Client: What surface of the target does the binder cover?

Consultant: The target is a toxin from Gammaproteobacteria. The binder, a nanobody, covers a mostly helical face and a neighboring strand, where aromatic and leucine side chains lie among charged ones. Every structure and outcome here is computed rather than measured.

Client: These are the sequences, numbered sequentially rather than by an antibody scheme.

Toxin: MSEYRLSEAAEQDLRDMYEFGFREFGELQADQFYNKLFDRIELMIDSPMLGKAADEIYPGLRRFEFTPYVVFYQIKDYGIYVLRLLRQSQIVKARHFETSLESDS

Starting nanobody: EVQLVESGGGQVETGGSLRLSCQASGSVSSIYFMAWFRQRPGKEREFVATIGWRTGDATYGSSVKGRFTISRDNAKSTVYLQMNSLKPEDTAVYYCYAGLKRGQSWGQGTQVTVSS

Modelled complex:
Amino acid sequence: MSEYRLSEAAEQDLRDMYEFGFREFGELQADQFYNKLFDRIELMIDSPMLGKAADEIYPGLRRFEFTPYVVFYQIKDYGIYVLRLLRQSQIVKARHFETSLESDS
Amino acid sequence: EVQLVESGGGQVETGGSLRLSCQASGSVSSIYFMAWFRQRPGKEREFVATIGWRTGDATYGSSVKGRFTISRDNAKSTVYLQMNSLKPEDTAVYYCYAGLKRGQSWGQGTQVTVSS
Repeated sequence: MSEYRLSEAAEQDLRDMYEFGFREFGELQADQFYNKLFDRIELMIDSPMLGKAADEIYPGLRRFEFTPYVVFYQIKDYGIYVLRLLRQSQIVKARHFETSLESDS
Repeated sequence: EVQLVESGGGQVETGGSLRLSCQASGSVSSIYFMAWFRQRPGKEREFVATIGWRTGDATYGSSVKGRFTISRDNAKSTVYLQMNSLKPEDTAVYYCYAGLKRGQSWGQGTQVTVSS
């Protein structure tokens, strides 16, 4: 397990996170936050069970906190698949993830 | 290890147009999205426009929406900023940005000057 991949929705979420951070807090903080996210993702690739199960939202879903966001992911043969990066204040439903699933074939 | 090189800056009169280009090189397969930022005299850098590399969808800062268009050509690893109806307030150094799988990259900037 040494890799991660983002869904198309997660790529959009990442872009939205950077734009918001830049606009609200400026370049330095946005850049630092972006880099810290990838430091945390590296940790999760190495130890994917450190996050919490979120099966109540969608079967097989896991999450980890990255305040003010939550990163939603699944464990895969290659590492982790990040489905969404959503704000902690959002009401989260199964539909947020159904179109982001990665094929296992 | 993505390098970004901006071009297309210059001087133009109010109401004119310019097209900026930003060519990416290196590990371009790692690009998630590209963006343009600008720094006006005496101000901090501000967001201008962004485009998803895979999706091609774009969003804009409120001060440029309707006047600027971001686009991309994945085959040339290039993002463009078409700037129409330019105003003196658009005078700035324009920076290209790439959000990458691991980290980010900034270009060196290109000057745009809009004379009244």

The first trial changes the nanobody's alanine 58 to serine, in CDR2. What happens?

Consultant: Ala58 only grazes the toxin's Arg15. The substitution comes out level in the prediction, so the starting design remains the baseline, our best so far. Serine makes no lasting contact, suggesting a peripheral position.

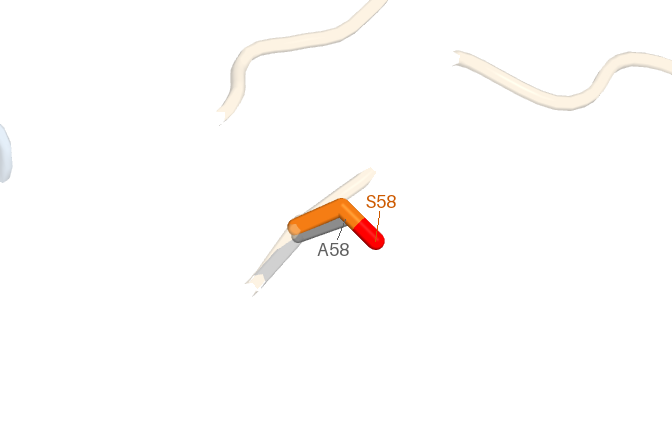
Alanine 58 to serine, with the old side chain gray and the new orange; toxin residues, blue in these close-ups, are too distant to appear. The close-ups each come from a single predicted structure, whose polar contacts are dashed; some don't hold up in repeat predictions, and the text doesn't count them.

Client: What about tyrosine 32 to arginine, in CDR1?

Consultant: Tyr32 hydrogen-bonds to the toxin's Tyr4 and rests against its Leu6, Glu11, Leu14 and Phe38. This variant is expected to be a much weaker binder. It has no reliable modelled placement, but a charge probably suits this largely hydrophobic patch poorly.

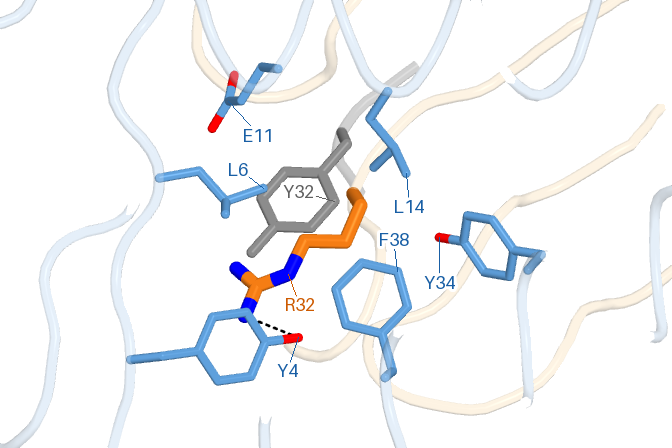
Tyrosine 32 to arginine, with toxin Tyr4, Leu6, Leu14 and Phe38.

Client: And glycine 52 to alanine, in CDR2?

Consultant: Gly52 just brushes the toxin's Arg15. Alanine comes out behind in the prediction. It reaches Arg15 no better, and the nanobody's Gln104 gains contact with toxin Tyr34, so the contacts don't explain the loss.

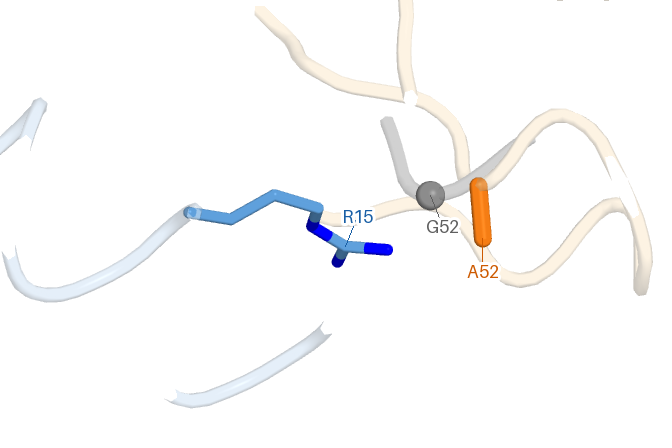
Glycine 52 to alanine, with toxin Arg15.

Client: Suppose we combine glycine 52 to leucine with glutamine 104 to proline, in CDR3?

Consultant: Gly52 skims the toxin's Arg15, and Gln104 lies against its Asp31. The pair comes out ahead in the prediction and becomes the baseline. Leu52 meets toxin Gln12 and Arg15, Pro104 touches toxin Asp31 and Tyr34, and the nanobody's Thr50 gains a hydrogen bond to Arg15. Added packing may be responsible, but this trial cannot credit either substitution alone.

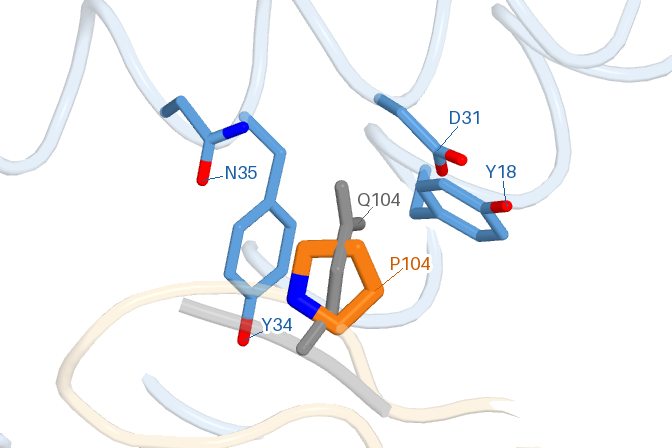
Glutamine 104 to proline, with toxin Tyr18, Asp31, Tyr34 and Asn35.

Client: How does threonine 59 to leucine fare?

Consultant: In the baseline, Thr59 of CDR2 hydrogen-bonds to the toxin's Glu19. The prediction puts leucine behind. It leans on toxin Arg15 instead, while the nanobody loses Thr50's bond to Arg15 and Thr55's contact with toxin Glu8. Packing apparently cannot replace those polar links.

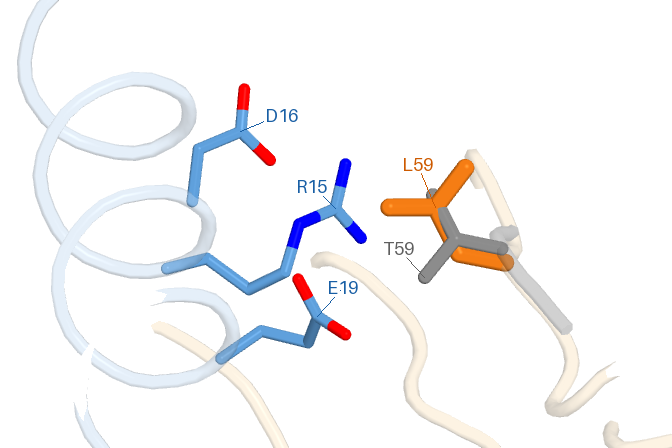
Threonine 59 to leucine, with toxin Arg15, Asp16 and Glu19.

Client: What about arginine 102 to glutamate, in CDR3?

Consultant: Arg102 forms a salt bridge with the toxin's Glu42. The reversal is expected to be a stronger binder and is carried forward. Glu102 has no persistent partner, though the nanobody's Pro104 now reaches toxin Asn35. Perhaps the loop settles better without arginine; the contacts offer no clear explanation.

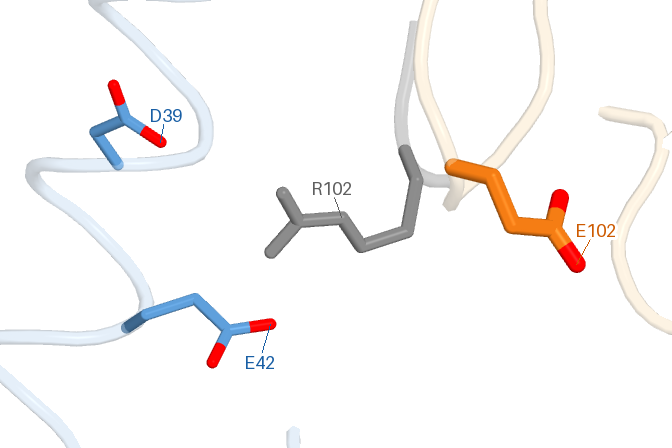
Arginine 102 to glutamate, with toxin Asp39 and Glu42.

Client: And tyrosine 32 to phenylalanine?

Consultant: In this baseline, Tyr32 contacts the toxin's Leu6, Glu11, Leu14 and Phe38, without its earlier hydrogen bond. Phenylalanine comes out ahead in the prediction and joins the baseline. It trades Phe38 for toxin Tyr4. The nanobody's Lys101 gains a salt bridge to toxin Glu3 and a bond to Tyr4's backbone, and its Arg54 packs against Glu11. The patch seems to prefer a ring without the hydroxyl.

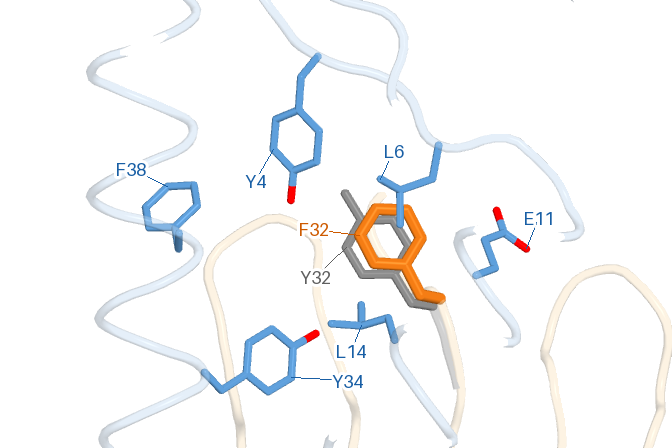
Tyrosine 32 to phenylalanine, with toxin Tyr4, Leu6, Leu14 and Phe38.

Client: What does glutamate 102 to methionine do?

Consultant: Glu102 now rests on the toxin's Phe38. Predicted binding is about unchanged, so glutamate stays. Methionine makes the same contact, suggesting that the earlier gain owed more to removing arginine than to adding a negative charge.

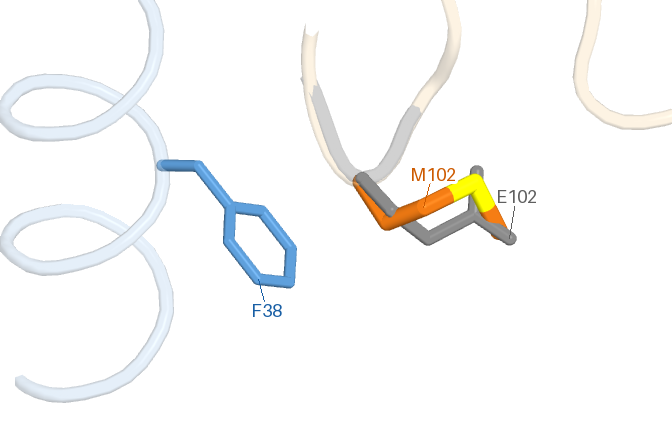
Glutamate 102 to methionine, with toxin Phe38.

Client: Then phenylalanine 32 to asparagine?

Consultant: Phe32 spans the toxin's Tyr4, Leu6, Glu11 and Leu14. Asparagine falls far behind in the prediction. It retains only Glu11 and Leu14, and the nanobody's Lys101 loses its bridge to toxin Glu3. A small polar group probably leaves the hydrophobic patch underfilled.

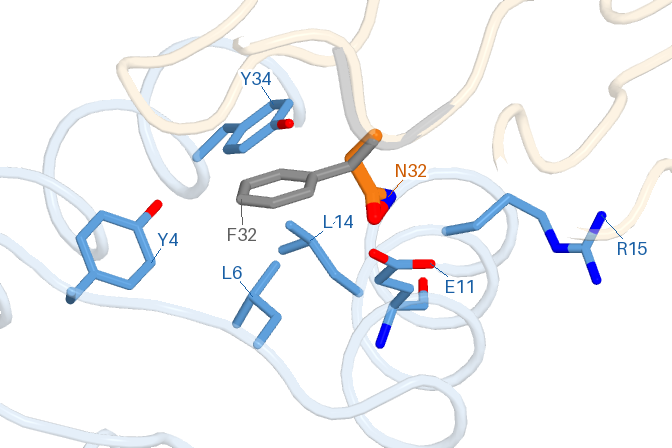
Phenylalanine 32 to asparagine, with toxin Tyr4, Leu6, Glu11 and Leu14.

Client: How about leucine 100 to valine, in CDR3?

Consultant: Leu100 hydrogen-bonds through its backbone to the toxin's Tyr34. With valine, the design is expected to be a weaker binder. That bond survives, though the nanobody's Arg54 stops packing on toxin Glu11. Valine branches nearer the backbone and might strain the loop, but the contacts don't establish that.

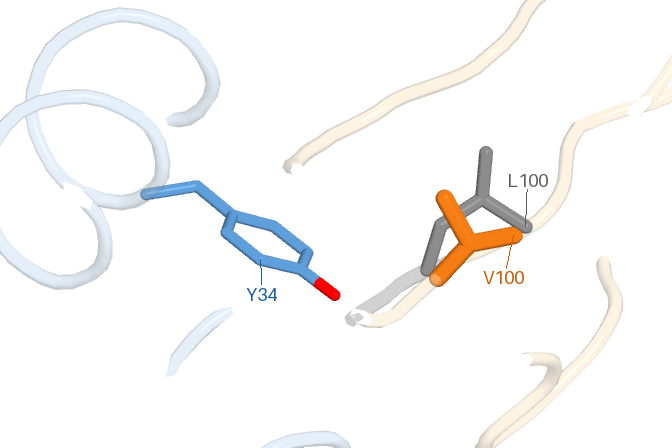
Leucine 100 to valine, with toxin Tyr34.

Client: And proline 104 to serine?

Consultant: Pro104 sits against the toxin's Asp31, Tyr34 and Asn35. Serine comes out behind in the prediction. It hydrogen-bonds to Asp31 and, through its backbone, to Asn35, but loses the packing. Proline's shape and rigidity are likely worth more than those bonds.

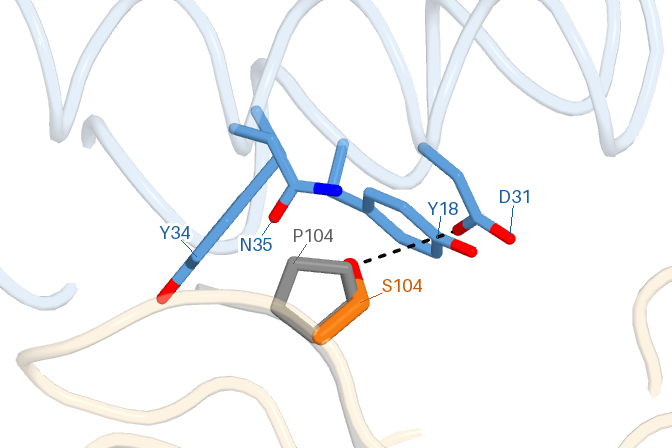
Proline 104 to serine, with toxin Asp31, Tyr34 and Asn35.

Client: What happens with leucine 52 to threonine?

Consultant: Leu52 lies along the toxin's Gln12 and Arg15. Threonine is expected to make a weaker binder. It keeps both contacts, while the nanobody's Glu102 leaves toxin Phe38. Leucine may better cover the carbon stems of those two polar side chains.

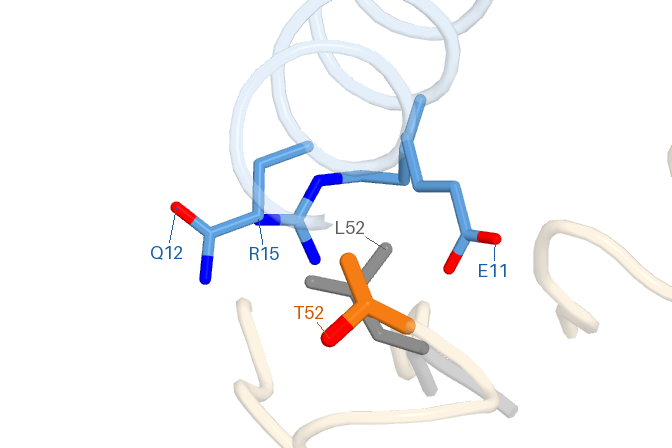
Leucine 52 to threonine, with toxin Glu11, Gln12 and Arg15.

Client: What about phenylalanine 33 to leucine together with glutamate 102 to tryptophan?

Consultant: Phe33, in CDR1, contacts the toxin's Leu14, Arg15, Tyr18 and Tyr34, and Glu102 touches its Phe38. The prediction places this pair far behind, with no dependable arrangement for the complex. Losing a central ring or adding a bulky one could be responsible; neither is tested alone.

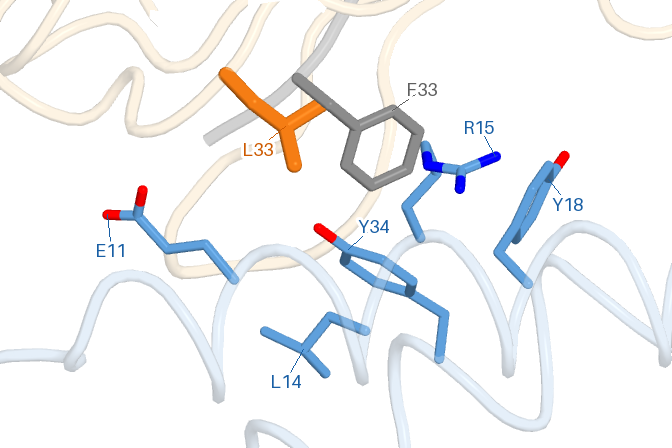
Phenylalanine 33 to leucine, with toxin Leu14, Arg15, Tyr18 and Tyr34.

Client: And tyrosine 97 to valine, at the base of CDR3?

Consultant: Tyr97 packs against the toxin's Tyr18. This design is expected to be a much weaker binder. Valine hardly reaches Tyr18, which the nanobody's Pro104 and Trp106 now contact, and its Phe32, Arg45 and Arg54 each lose a packing contact. The interface seems to shift around the missing ring.

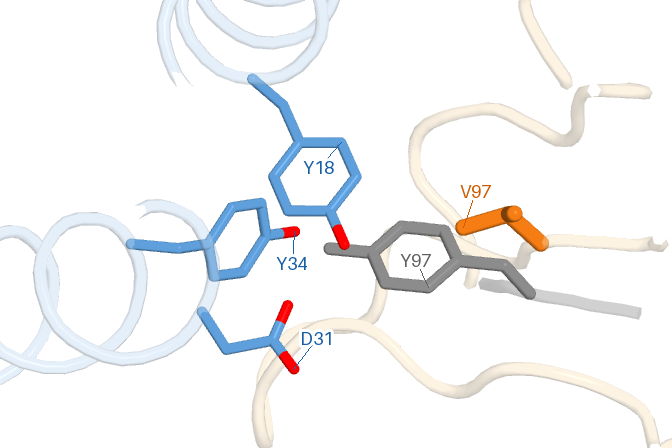
Tyrosine 97 to valine, with toxin Tyr18, Asp31 and Tyr34.

Client: How does leucine 52 to phenylalanine do?

Consultant: Leu52 covers the toxin's Gln12 and Arg15. Phenylalanine comes out far behind in the prediction, and its placement is too uncertain to read contacts from. The ring may be too bulky for a space that alanine and threonine fill poorly.

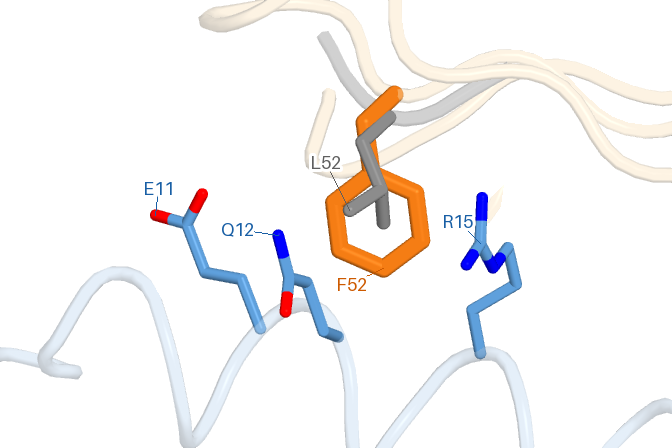
Leucine 52 to phenylalanine, with toxin Glu11, Gln12 and Arg15.

Client: What about glycine 99 to proline, in CDR3?

Consultant: Gly99 lightly touches the toxin's Tyr34. A much weaker binder is expected. Proline packs on toxin Tyr18 and Tyr34, but the nanobody's Leu100 loses its backbone bond to Tyr34, and its Phe37 and Arg45 lose packing on toxin Tyr18 and Glu27, respectively. Despite some new contacts elsewhere, proline probably distorts the loop.

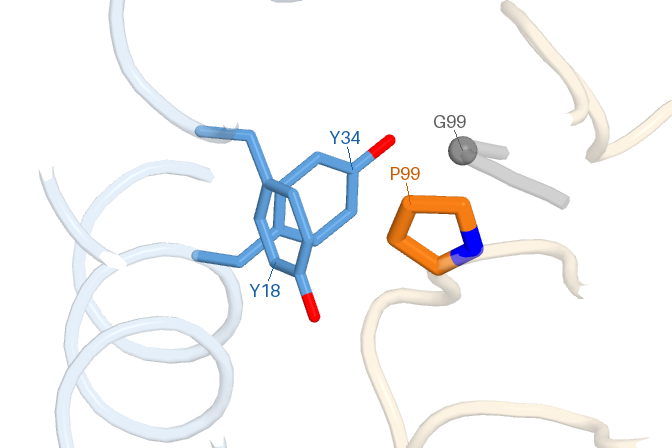
Glycine 99 to proline, with toxin Tyr18 and Tyr34.

Client: And aspartate 57 to threonine, in CDR2?

Consultant: Asp57 holds the toxin's Arg15 through a salt bridge and a backbone hydrogen bond. Threonine lands far behind in the prediction. Only the backbone bond remains, so the charge pairing appears important.

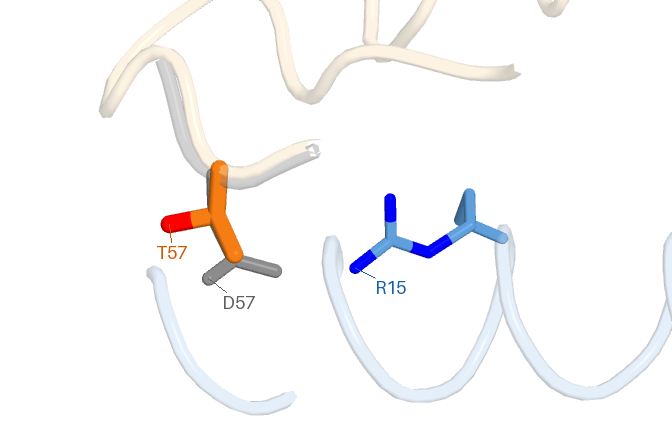
Aspartate 57 to threonine, with toxin Arg15.

Client: Which design is best overall?

Consultant: The baseline carrying tyrosine 32 to phenylalanine, glycine 52 to leucine, arginine 102 to glutamate and glutamine 104 to proline. It is expected to be a much stronger binder than the start, and its interface is confidently modelled.

Final nanobody: EVQLVESGGGQVETGGSLRLSCQASGSVSSIFFMAWFRQRPGKEREFVATILWRTGDATYGSSVKGRFTISRDNAKSTVYLQMNSLKPEDTAVYYCYAGLKEGPSWGQGTQVTVSS

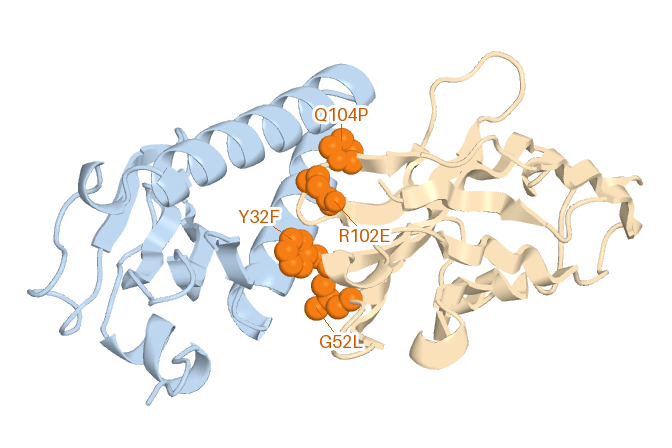
The final complex, with the toxin pale blue, the nanobody pale orange and the substituted side chains as orange spheres.

Client: So what does this target want from a binder?

Consultant: The predictions favor aromatic cover: nanobody Phe32 on the toxin's Tyr4, Leu6 and Leu14, and Tyr97 on its Tyr18. The nanobody's Phe33, Phe37 and Trp106 extend that cover, though none is tested alone. Around toxin Arg15, they favor an acid at nanobody position 57 and a mid-sized leucine at 52, with Thr59 bonding to toxin Glu19 nearby. In CDR3, they favor Gly99, Leu100 and Pro104 near toxin Tyr34, and glutamate or methionine over arginine at 102.

They disfavor arginine or a small polar residue at nanobody position 32, a ring at 52, a short side chain at 97, proline at 99, and giving up the charge at 57.